The target was a PTS EIIB type-4 domain-containing protein from Bacillota.

Target sequence: MVKYLRVDERLLHGQVAVTWINQVSPTSILIANDEIMENEVAKMALKMVKPAGINLAIRSVDDGAKLLNDPRTEKLQVFVIVRTVQDALRLVRQTTGIQHINIGGIKKKEGSRLVGAAVYVNDDDIETIKKLVEEVGSVEFQMVPADTPKSAKNIL

Starting nanobody, numbered sequentially along the chain: QVKLEESGGGLVQAGGSLRLSCAASGSTSLIDVMGWFRQAPGKEREFVADIRWSDGSTYYADSVKGRFTIYRDNYKNTVYLQMNSLKPEDTAVYYCNAKSSLFDGQYWGQGTQVTVSS

Predicted structure:
């Protein structure tokens, strides 16, 4: 089952990734991203960051959904990481059981504004986050576990 | 997580026989294939044999065909490698290996030493 879904444009990285893995305590990590499937160097870097003893799958978004729907994952504790809120919505709509979404990092871009410690959203991101709030209900901005989470429905 | 534990290695004379065992524990429903690799000093790890969990089909490296037999216990999560007509060139550390199509990477045991004396 999906224990936690995090949006982070850097996917699995550095100290932030370690802190969330310790908080979530997953058996398994799914990194779901279409672009990384064609970048062997980036995939190798993600594999090198993975903690020992935790299963890892790096998949496209659609193949990630297939993994989450496989009956063998029902007894696993899966921590899902995607790069964008749009990809999070794609997973939500192709799966069941995603109940908690954390938005941890979205980089500054044209037309964006800051809504969390490291979360810059443009109008398309805001529209997508509103759909996530409606379809999932628990959507929070939180960069690290020690931060007080900020509910997306209360801010946007 | 899948944990693999090997046993059965040792010292044996050329022409002799030895049986290796590998017991799987933990998330064993994730296993699609179990098998054996070996590594002699100064050489790369090489495939020996495997068995598919779903239908019991087996595959062997050419160097061991007809001498080694891989099989599983239907009531345990255990795979065996029966090694007959052993040669000095079979001397290596033998590693149990398990694979899943669901997640990336492989699961490895600690290895068990097999030494074939002339």
């Amino acid at each position: 089952m999906v224990k936690y879904l995090r949006v982070d444009e850097r996917l699995l990285h550095g100290q932030v990734a370690v802190t969330w893995i310790n908080q979530v305590s997953p058996t398994s990590i799914l990194i779901a991203n279409d672009e990384i499937m064609e970048n062997e160097v980036a995939k190798m870097a993600l594999k090198m960051v993975k903690p020992a003893g935790i299963n890892l799958a790096i998949r496209s978004v659609d193949d990630g959904a297939k993994l989450l729907n496989d009956p063998r994952t029902e007894k696993l504790q899966v921590f899902v990481i995607v790069r964008t809120v749009q990809d999070a919505l794609r997973l939500v709509r192709q799966t069941t059981g995603i109940q908690h979404i954390n938005i941890g990092g979205i980089k500054k871009k044209e037309g964006s504004r800051l809504v969390g410690a490291a979360v810059y959203v443009n109008d398309d991101d805001i529209e997508t986050i509103k759909k996530l709030v409606e379809e999932v209900g628990s959507v929070e901005f939180q960069m690290v576990p020690a931060d007080t989470p900020k509910s997306a429905k209360n801010i946007l | 997580q899948v944990k693999l534990e090997e046993s059965g290695g040792g010292l044996v004379q050329a022409g002799g026989s030895l049986r290796l065992s590998c017991a799987a524990s933990g998330s064993t429903s994730l296993i699609d294939v179990m098998g054996w690799f070996r590594q002699a000093p100064g050489k790369e790890r090489e495939f020996v044999a495997d068995i598919r969990w779903s239908d019991g089909s087996t595959y062997y490296a050419d160097s061991v065909k007809g001498r080694f037999t891989i099989y599983r216990d239907n009531y345990k999560n255990t795979v065996y490698l029966q090694m007959n007509s052993l040669k000095p060139e079979d001397t290596a550390v033998y590693y149990c290996n398990a694979k899943s199509s669901l997640f990336d990477g492989q699961y490895w045991g600690q290895g068990t030493q097999v030494t074939v004396s002339s």

Every structure and binding outcome here came from computation, not from experiment.

The first step, D32Y in CDR1, made the nanobody far less likely to bind, by the model. In the starting design, which served as the template, Asp32 formed a salt bridge with the target's Arg72. With tyrosine there, no reliable pose emerged. A bulky, neutral ring probably could not replace that charge pairing.

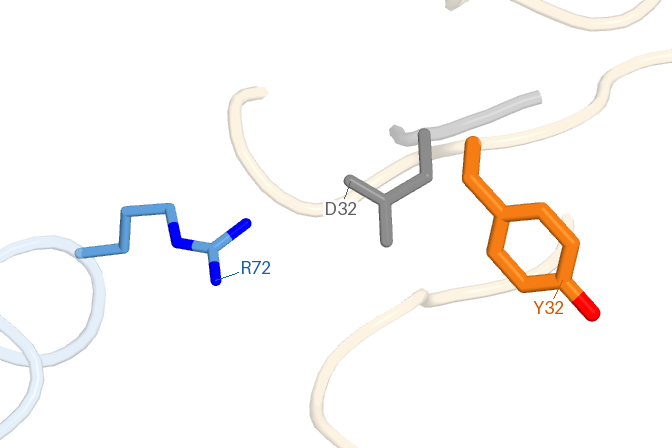
D32Y beside the target's Arg72, with the old side chain in gray, the new one in orange and the target residue in blue. These views use one predicted model apiece and draw its polar contacts as dashes; a bond that most other predictions lack is treated as absent in the text.

D55G, in CDR2, left predicted affinity about the same and was not kept. Neither aspartate nor glycine at this binder position made a lasting contact with the target, which likely explains why removing a whole charged side chain mattered so little.

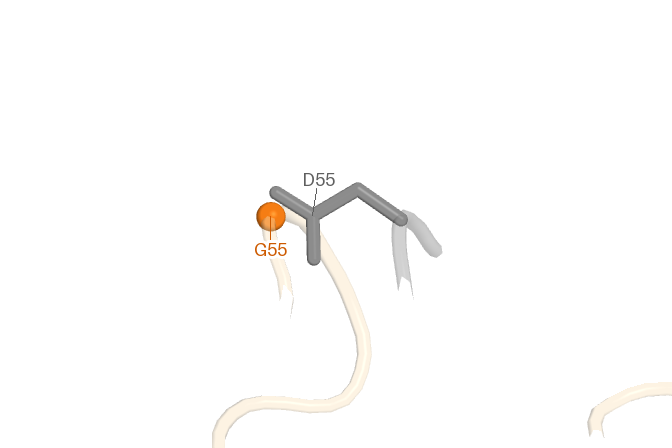
D55G, with no target residue near enough to be drawn.

The CDR1 pair L30N/D32E was far inferior by the score. Leu30 had only grazed the target's Asn55, Arg72 and Leu76, while Asp32 had paired with Arg72, and the variant could not be placed with confidence. Glutamate keeps the charge but is a carbon longer, so it may have misplaced the carboxylate. The polar residue at position 30 could also have been responsible.

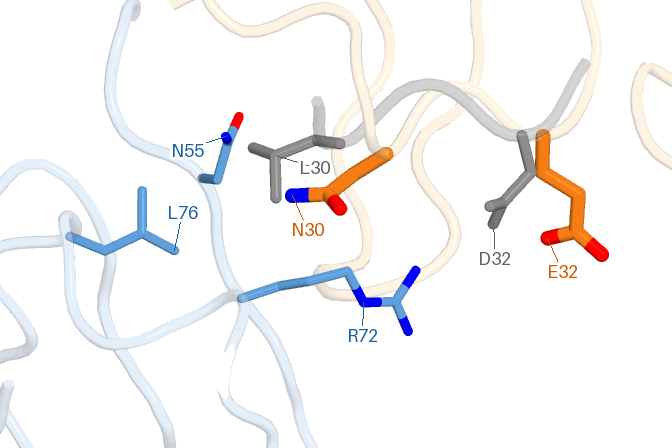
L30N/D32E with the target's Asn55, Arg72 and Leu76.

With L30D alone, predicted affinity was lower. Asp30 rested against the target's Leu76, and the binder's Ser29 gained a hydrogen bond to the backbone of Arg72. In CDR3, however, Phe103 traded the target's Leu56 for Ile29 and Val78, and Asp104 lost its hydrogen bonds to the target backbone at Leu56 and Ile58. Closer CDR1 contact apparently came at the expense of CDR3's fit.

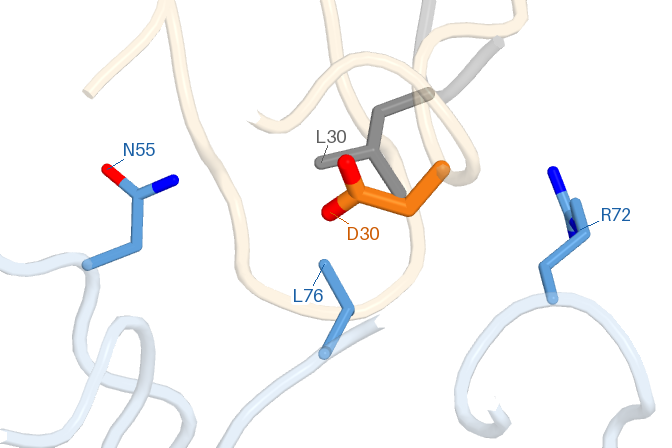
L30D near the target's Asn55, Arg72 and Leu76.

L102R, in CDR3, was expected to hurt greatly. Leu102 had lain against the target's Leu67, Asp70, Arg72 and Thr73, with its backbone hydrogen-bonded to Arg59. The arginine variant had no dependable pose. Although Asp70 offered an opposite charge, a long cation near Arg59 and Arg72 was probably a poor substitute for nonpolar packing.

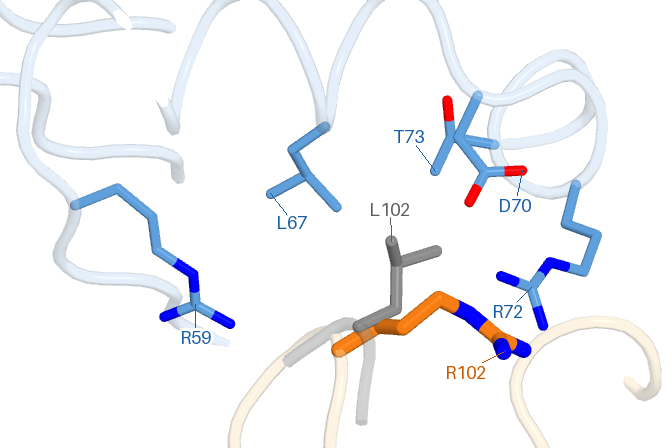
L102R among the target's Arg59, Leu67, Asp70, Arg72 and Thr73.

S27P, in CDR1, raised predicted affinity, and this variant became the template. Ser27 had just brushed the target's Leu76, and Pro27 made no persistent contact, so the contacts did not explain the gain. Proline restricts the backbone and may have steadied the loop.

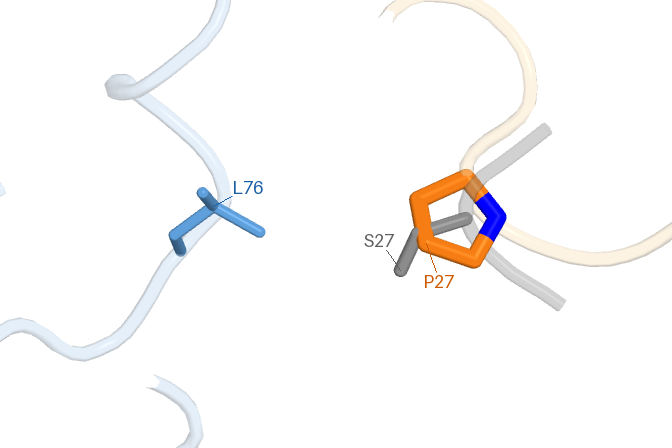
S27P and the target's Leu76.

The CDR3 edit S101Y was inferior to the new template by the score. The backbone of Ser101 had hydrogen-bonded to the target's Arg59, which Tyr101 hardly reached. Phe103 picked up the target's Leu67, but Asp104 lost its bonds to the backbone of Leu56 and Ile58. Making room for the ring may have pulled CDR3 out of line with that target strand.

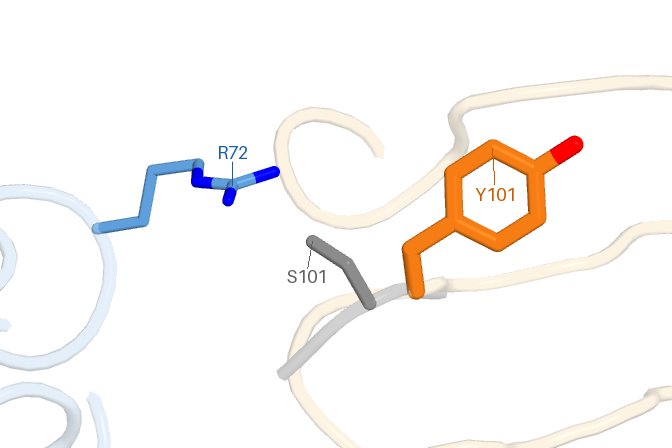
S101Y with the target's Arg72.

By the model, L102F made binding less likely. Phe102 kept the backbone bond to the target's Arg59 and the packing against Leu67, Asp70 and Arg72, and it added Thr73. These contacts gave no clear reason for the loss. A flat, rigid ring perhaps suited the site less well than branched leucine, even while touching more of it.

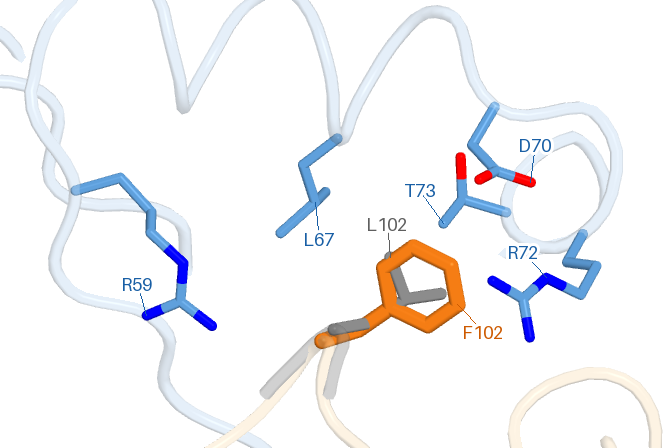
L102F among the target's Arg59, Leu67, Asp70, Arg72 and Thr73.

At the next CDR3 position, F103M lowered predicted affinity. Phe103 had covered the target's strand residues Ser28, Asn55, Leu56 and Ala57, along with Leu76 in a loop. Met103 retained only Asn55. Asp104 gained contact with the target's Ala57, but Ser101 lost its bond to Arg59. Methionine is hydrophobic too, so the broad shape of the ring seemed to matter.

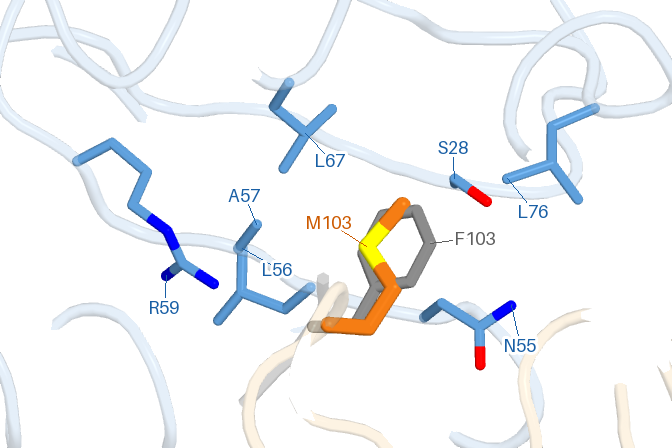
F103M with the target's Ser28, Asn55, Leu56, Ala57, Arg59, Leu67 and Leu76.

S101G was expected to hurt. Both Gly101 and Leu102 lacked the template's backbone bonds to the target's Arg59. Phe103 moved from the target's Asn55 and Leu56 toward its Ile29 and Leu30, while Pro27 met its Lys75. Glycine's flexibility may have let the loop slip, an example of how a side-chain edit can disturb backbone contacts.

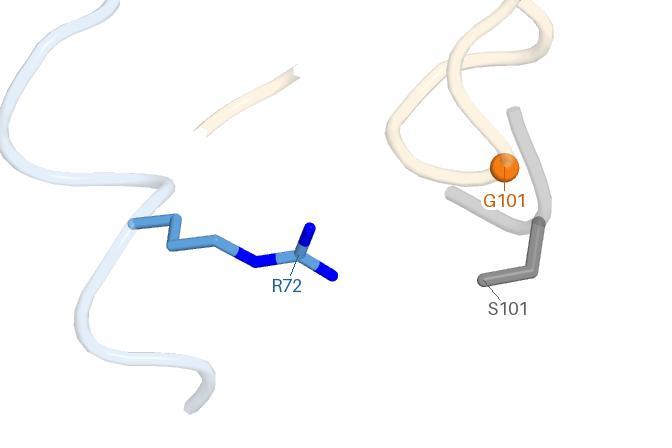
S101G beside the target's Arg72.

The CDR3 pair S101D/Q106G was superior by the score, and both edits joined S27P in the template. Asp101 only skimmed the target's Arg59, to which serine had made a backbone bond, and position 106 had no stable contact before or after. The contacts thus left the gain unexplained. A negative charge near the target's arginines or a freer backbone at 106 might have helped, but neither edit was tested alone.

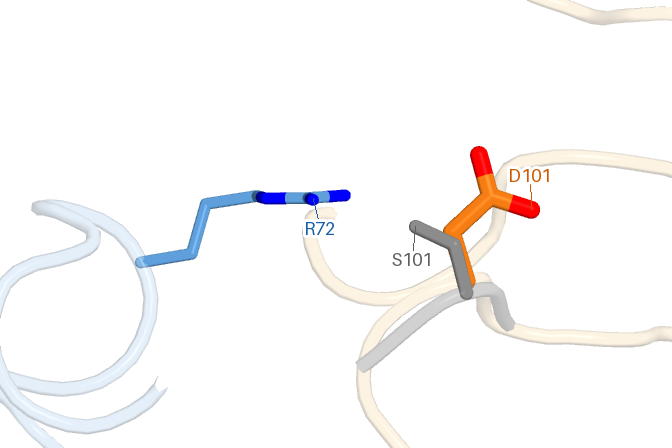
S101D beside the target's Arg72.

After D101H, predicted affinity was essentially unchanged, so the template kept aspartate. His101 made a backbone hydrogen bond to the target's Arg59, where Asp101 had made only light contact. The tie suggested that a negative charge at position 101 was not essential.

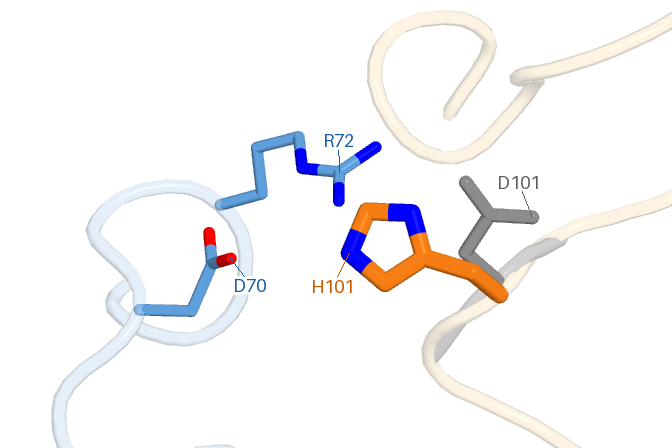
D101H with the target's Asp70 and Arg72.

G105N, further along CDR3, made binding more likely by the model and was carried forward. Glycine had offered no consistent contact, whereas Asn105 hydrogen-bonded to the target's Asn55 and to the backbone of Leu56. The binder's Tyr107 also settled against Asn55, although Leu102 lost touch with the target's Leu67. An amide can both donate and accept hydrogen bonds, which probably suited the polar groups along this strand.

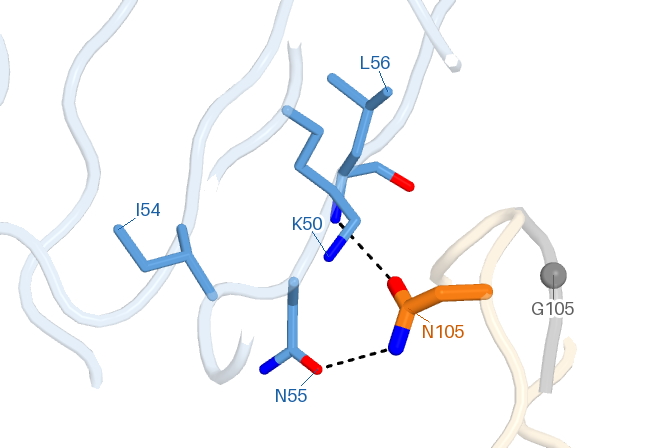
G105N with the target's Lys50, Ile54, Asn55 and Leu56.

Against that template, N105G/G106E gave much lower predicted affinity. The asparagine's hydrogen bonds vanished, and Gly105 and Glu106 merely brushed the target's Asn55. Among other rearrangements, Leu102 lost its bond to the target's Arg59, and the framework residue Gln1 left the target's Gly53. Undoing the previous gain likely accounted for part of the drop, and glutamate may have added to it.

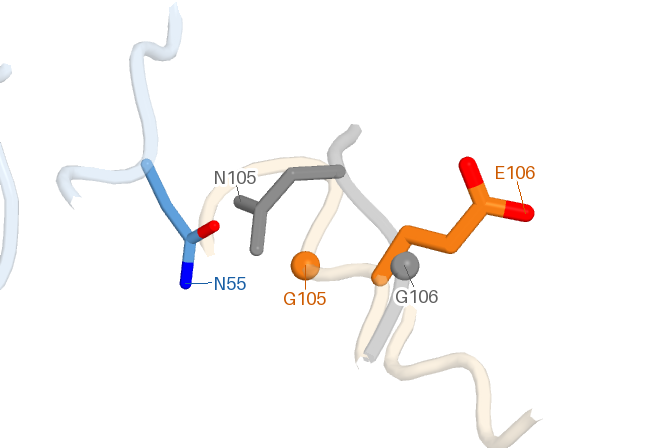
N105G/G106E near the target's Asn55, with the old binder laid onto the new pose.

D104G was far inferior by the score. Asp104 had joined backbone to backbone with the target's Leu56, hydrogen-bonded to the backbone of Ile58 and formed a salt bridge with Arg59. Without it, the model found no convincing placement. Glycine removes the carboxylate and loosens the main chain, so it probably undermined both kinds of attachment.

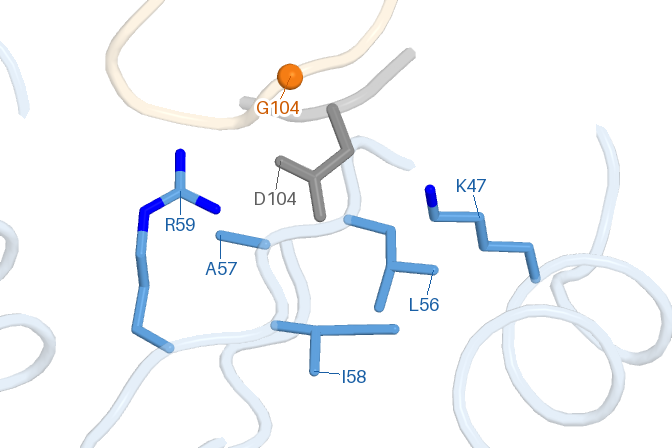
D104G laid onto the earlier design's pose, with the target's Lys47, Leu56, Ala57, Ile58 and Arg59.

With F103Q, the nanobody was much less likely to bind, by the model. Phenylalanine had spanned the target patch formed by Ser28, Asn55, Leu56, Ala57 and Leu76, and the glutamine variant yielded no trustworthy pose. Together with the methionine result, this suggested that the patch favored a side chain both broad and nonpolar.

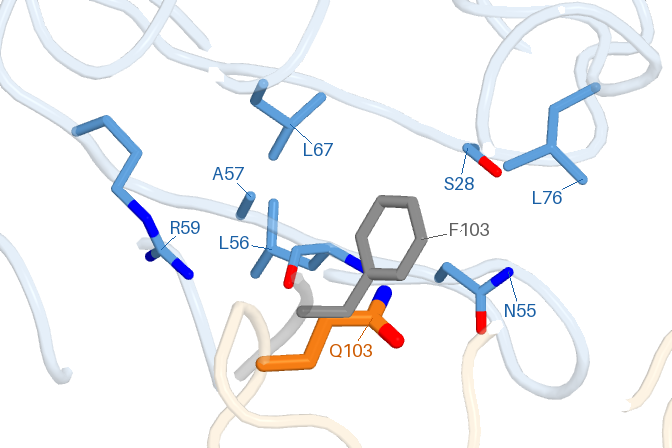
F103Q laid onto the earlier design's pose, with the target's Ser28, Asn55, Leu56, Ala57, Arg59, Leu67 and Leu76.

L30G/N105D, spanning CDR1 and CDR3, was expected to hurt severely. Gly30 gave up leucine's packing against the target's Leu76. Asp105 exchanged the asparagine's bonds for a salt bridge with the target's Lys50 and a backbone-to-backbone bond with Leu56. The pose shifted, and Asp32 lost its salt bridge to the target's Arg72. Either the missing leucine or the pull of the new charge could have moved the binder.

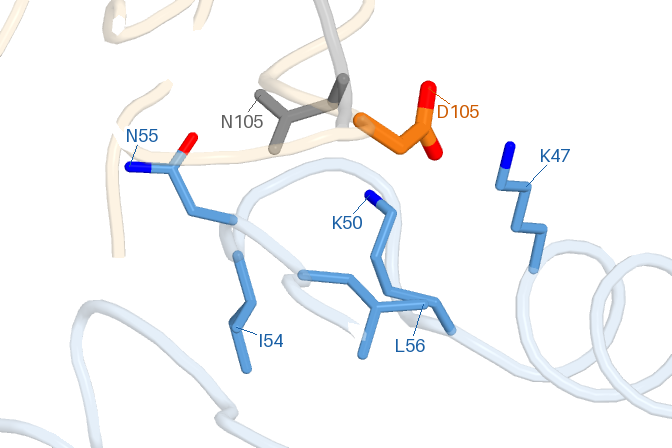
N105D with the target's Lys47, Lys50, Ile54, Asn55 and Leu56.

For the CDR3 pair L102V/D104E, predicted affinity was far lower, and the template stood. Val102 kept the backbone bond to the target's Arg59 but touched Leu67 instead of Asp70 and Arg72. Glu104 kept the links to the target's Leu56 and Arg59 and added a salt bridge to Lys47, yet lost the bond to Ile58. Both edits preserved chemical class, so side-chain length likely mattered, although their effects could not be separated.

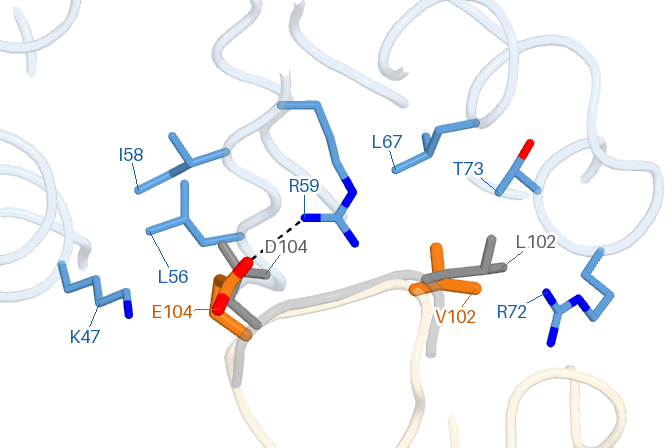
L102V/D104E with the target's Lys47, Leu56, Ile58, Arg59, Leu67, Arg72 and Thr73.

The best design overall carried S27P/S101D/G105N/Q106G. Its predicted affinity was far higher than that of the starting nanobody, and its interface was modelled with confidence.

Final sequence: QVKLEESGGGLVQAGGSLRLSCAASGPTSLIDVMGWFRQAPGKEREFVADIRWSDGSTYYADSVKGRFTIYRDNYKNTVYLQMNSLKPEDTAVYYCNAKSDLFDNGYWGQGTQVTVSS

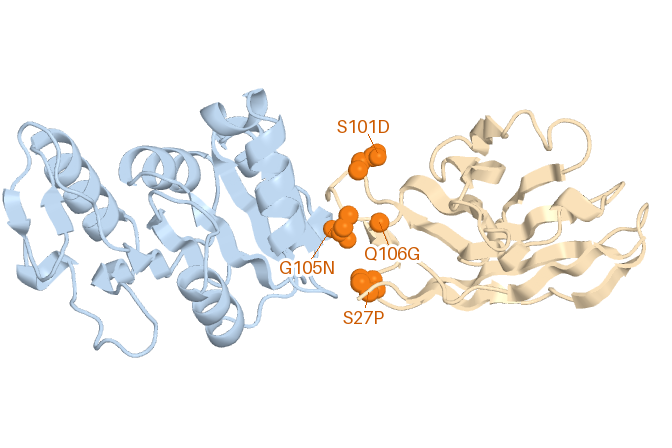
The whole final complex, with the target in pale blue, the binder in pale orange and the side chains that differ from the start as orange spheres.

For this target, the predictions favored a CDR3 laid along the strand from Asn55 to Arg59. Its core was a leucine at binder position 102 against the target's Asp70 and Arg72, a phenylalanine at 103 covering the patch between the strands and Leu76, and an aspartate at 104 engaging both the strand backbone and Arg59. A neutral amide at 105 extended the hydrogen bonding, with Tyr107 also meeting the target's Asn55.

In CDR1, the model preferred a short acidic side chain at 32 for the target's Arg72 and a leucine at 30 for its Leu76. Proline at 27 was favored despite little direct contact, as was the combination of Asp101 and Gly106, in which histidine served about equally well at 101.

The predictions argued against resizing the core side chains, putting a positive charge at 102 or a polar group at 103, and placing glycine at 101 or 104 or tyrosine at 32 or 101. New contacts, even salt bridges, did not raise predicted affinity when the binder also lost its bonds to the target's Ile58 backbone or its charge pairing with Arg72.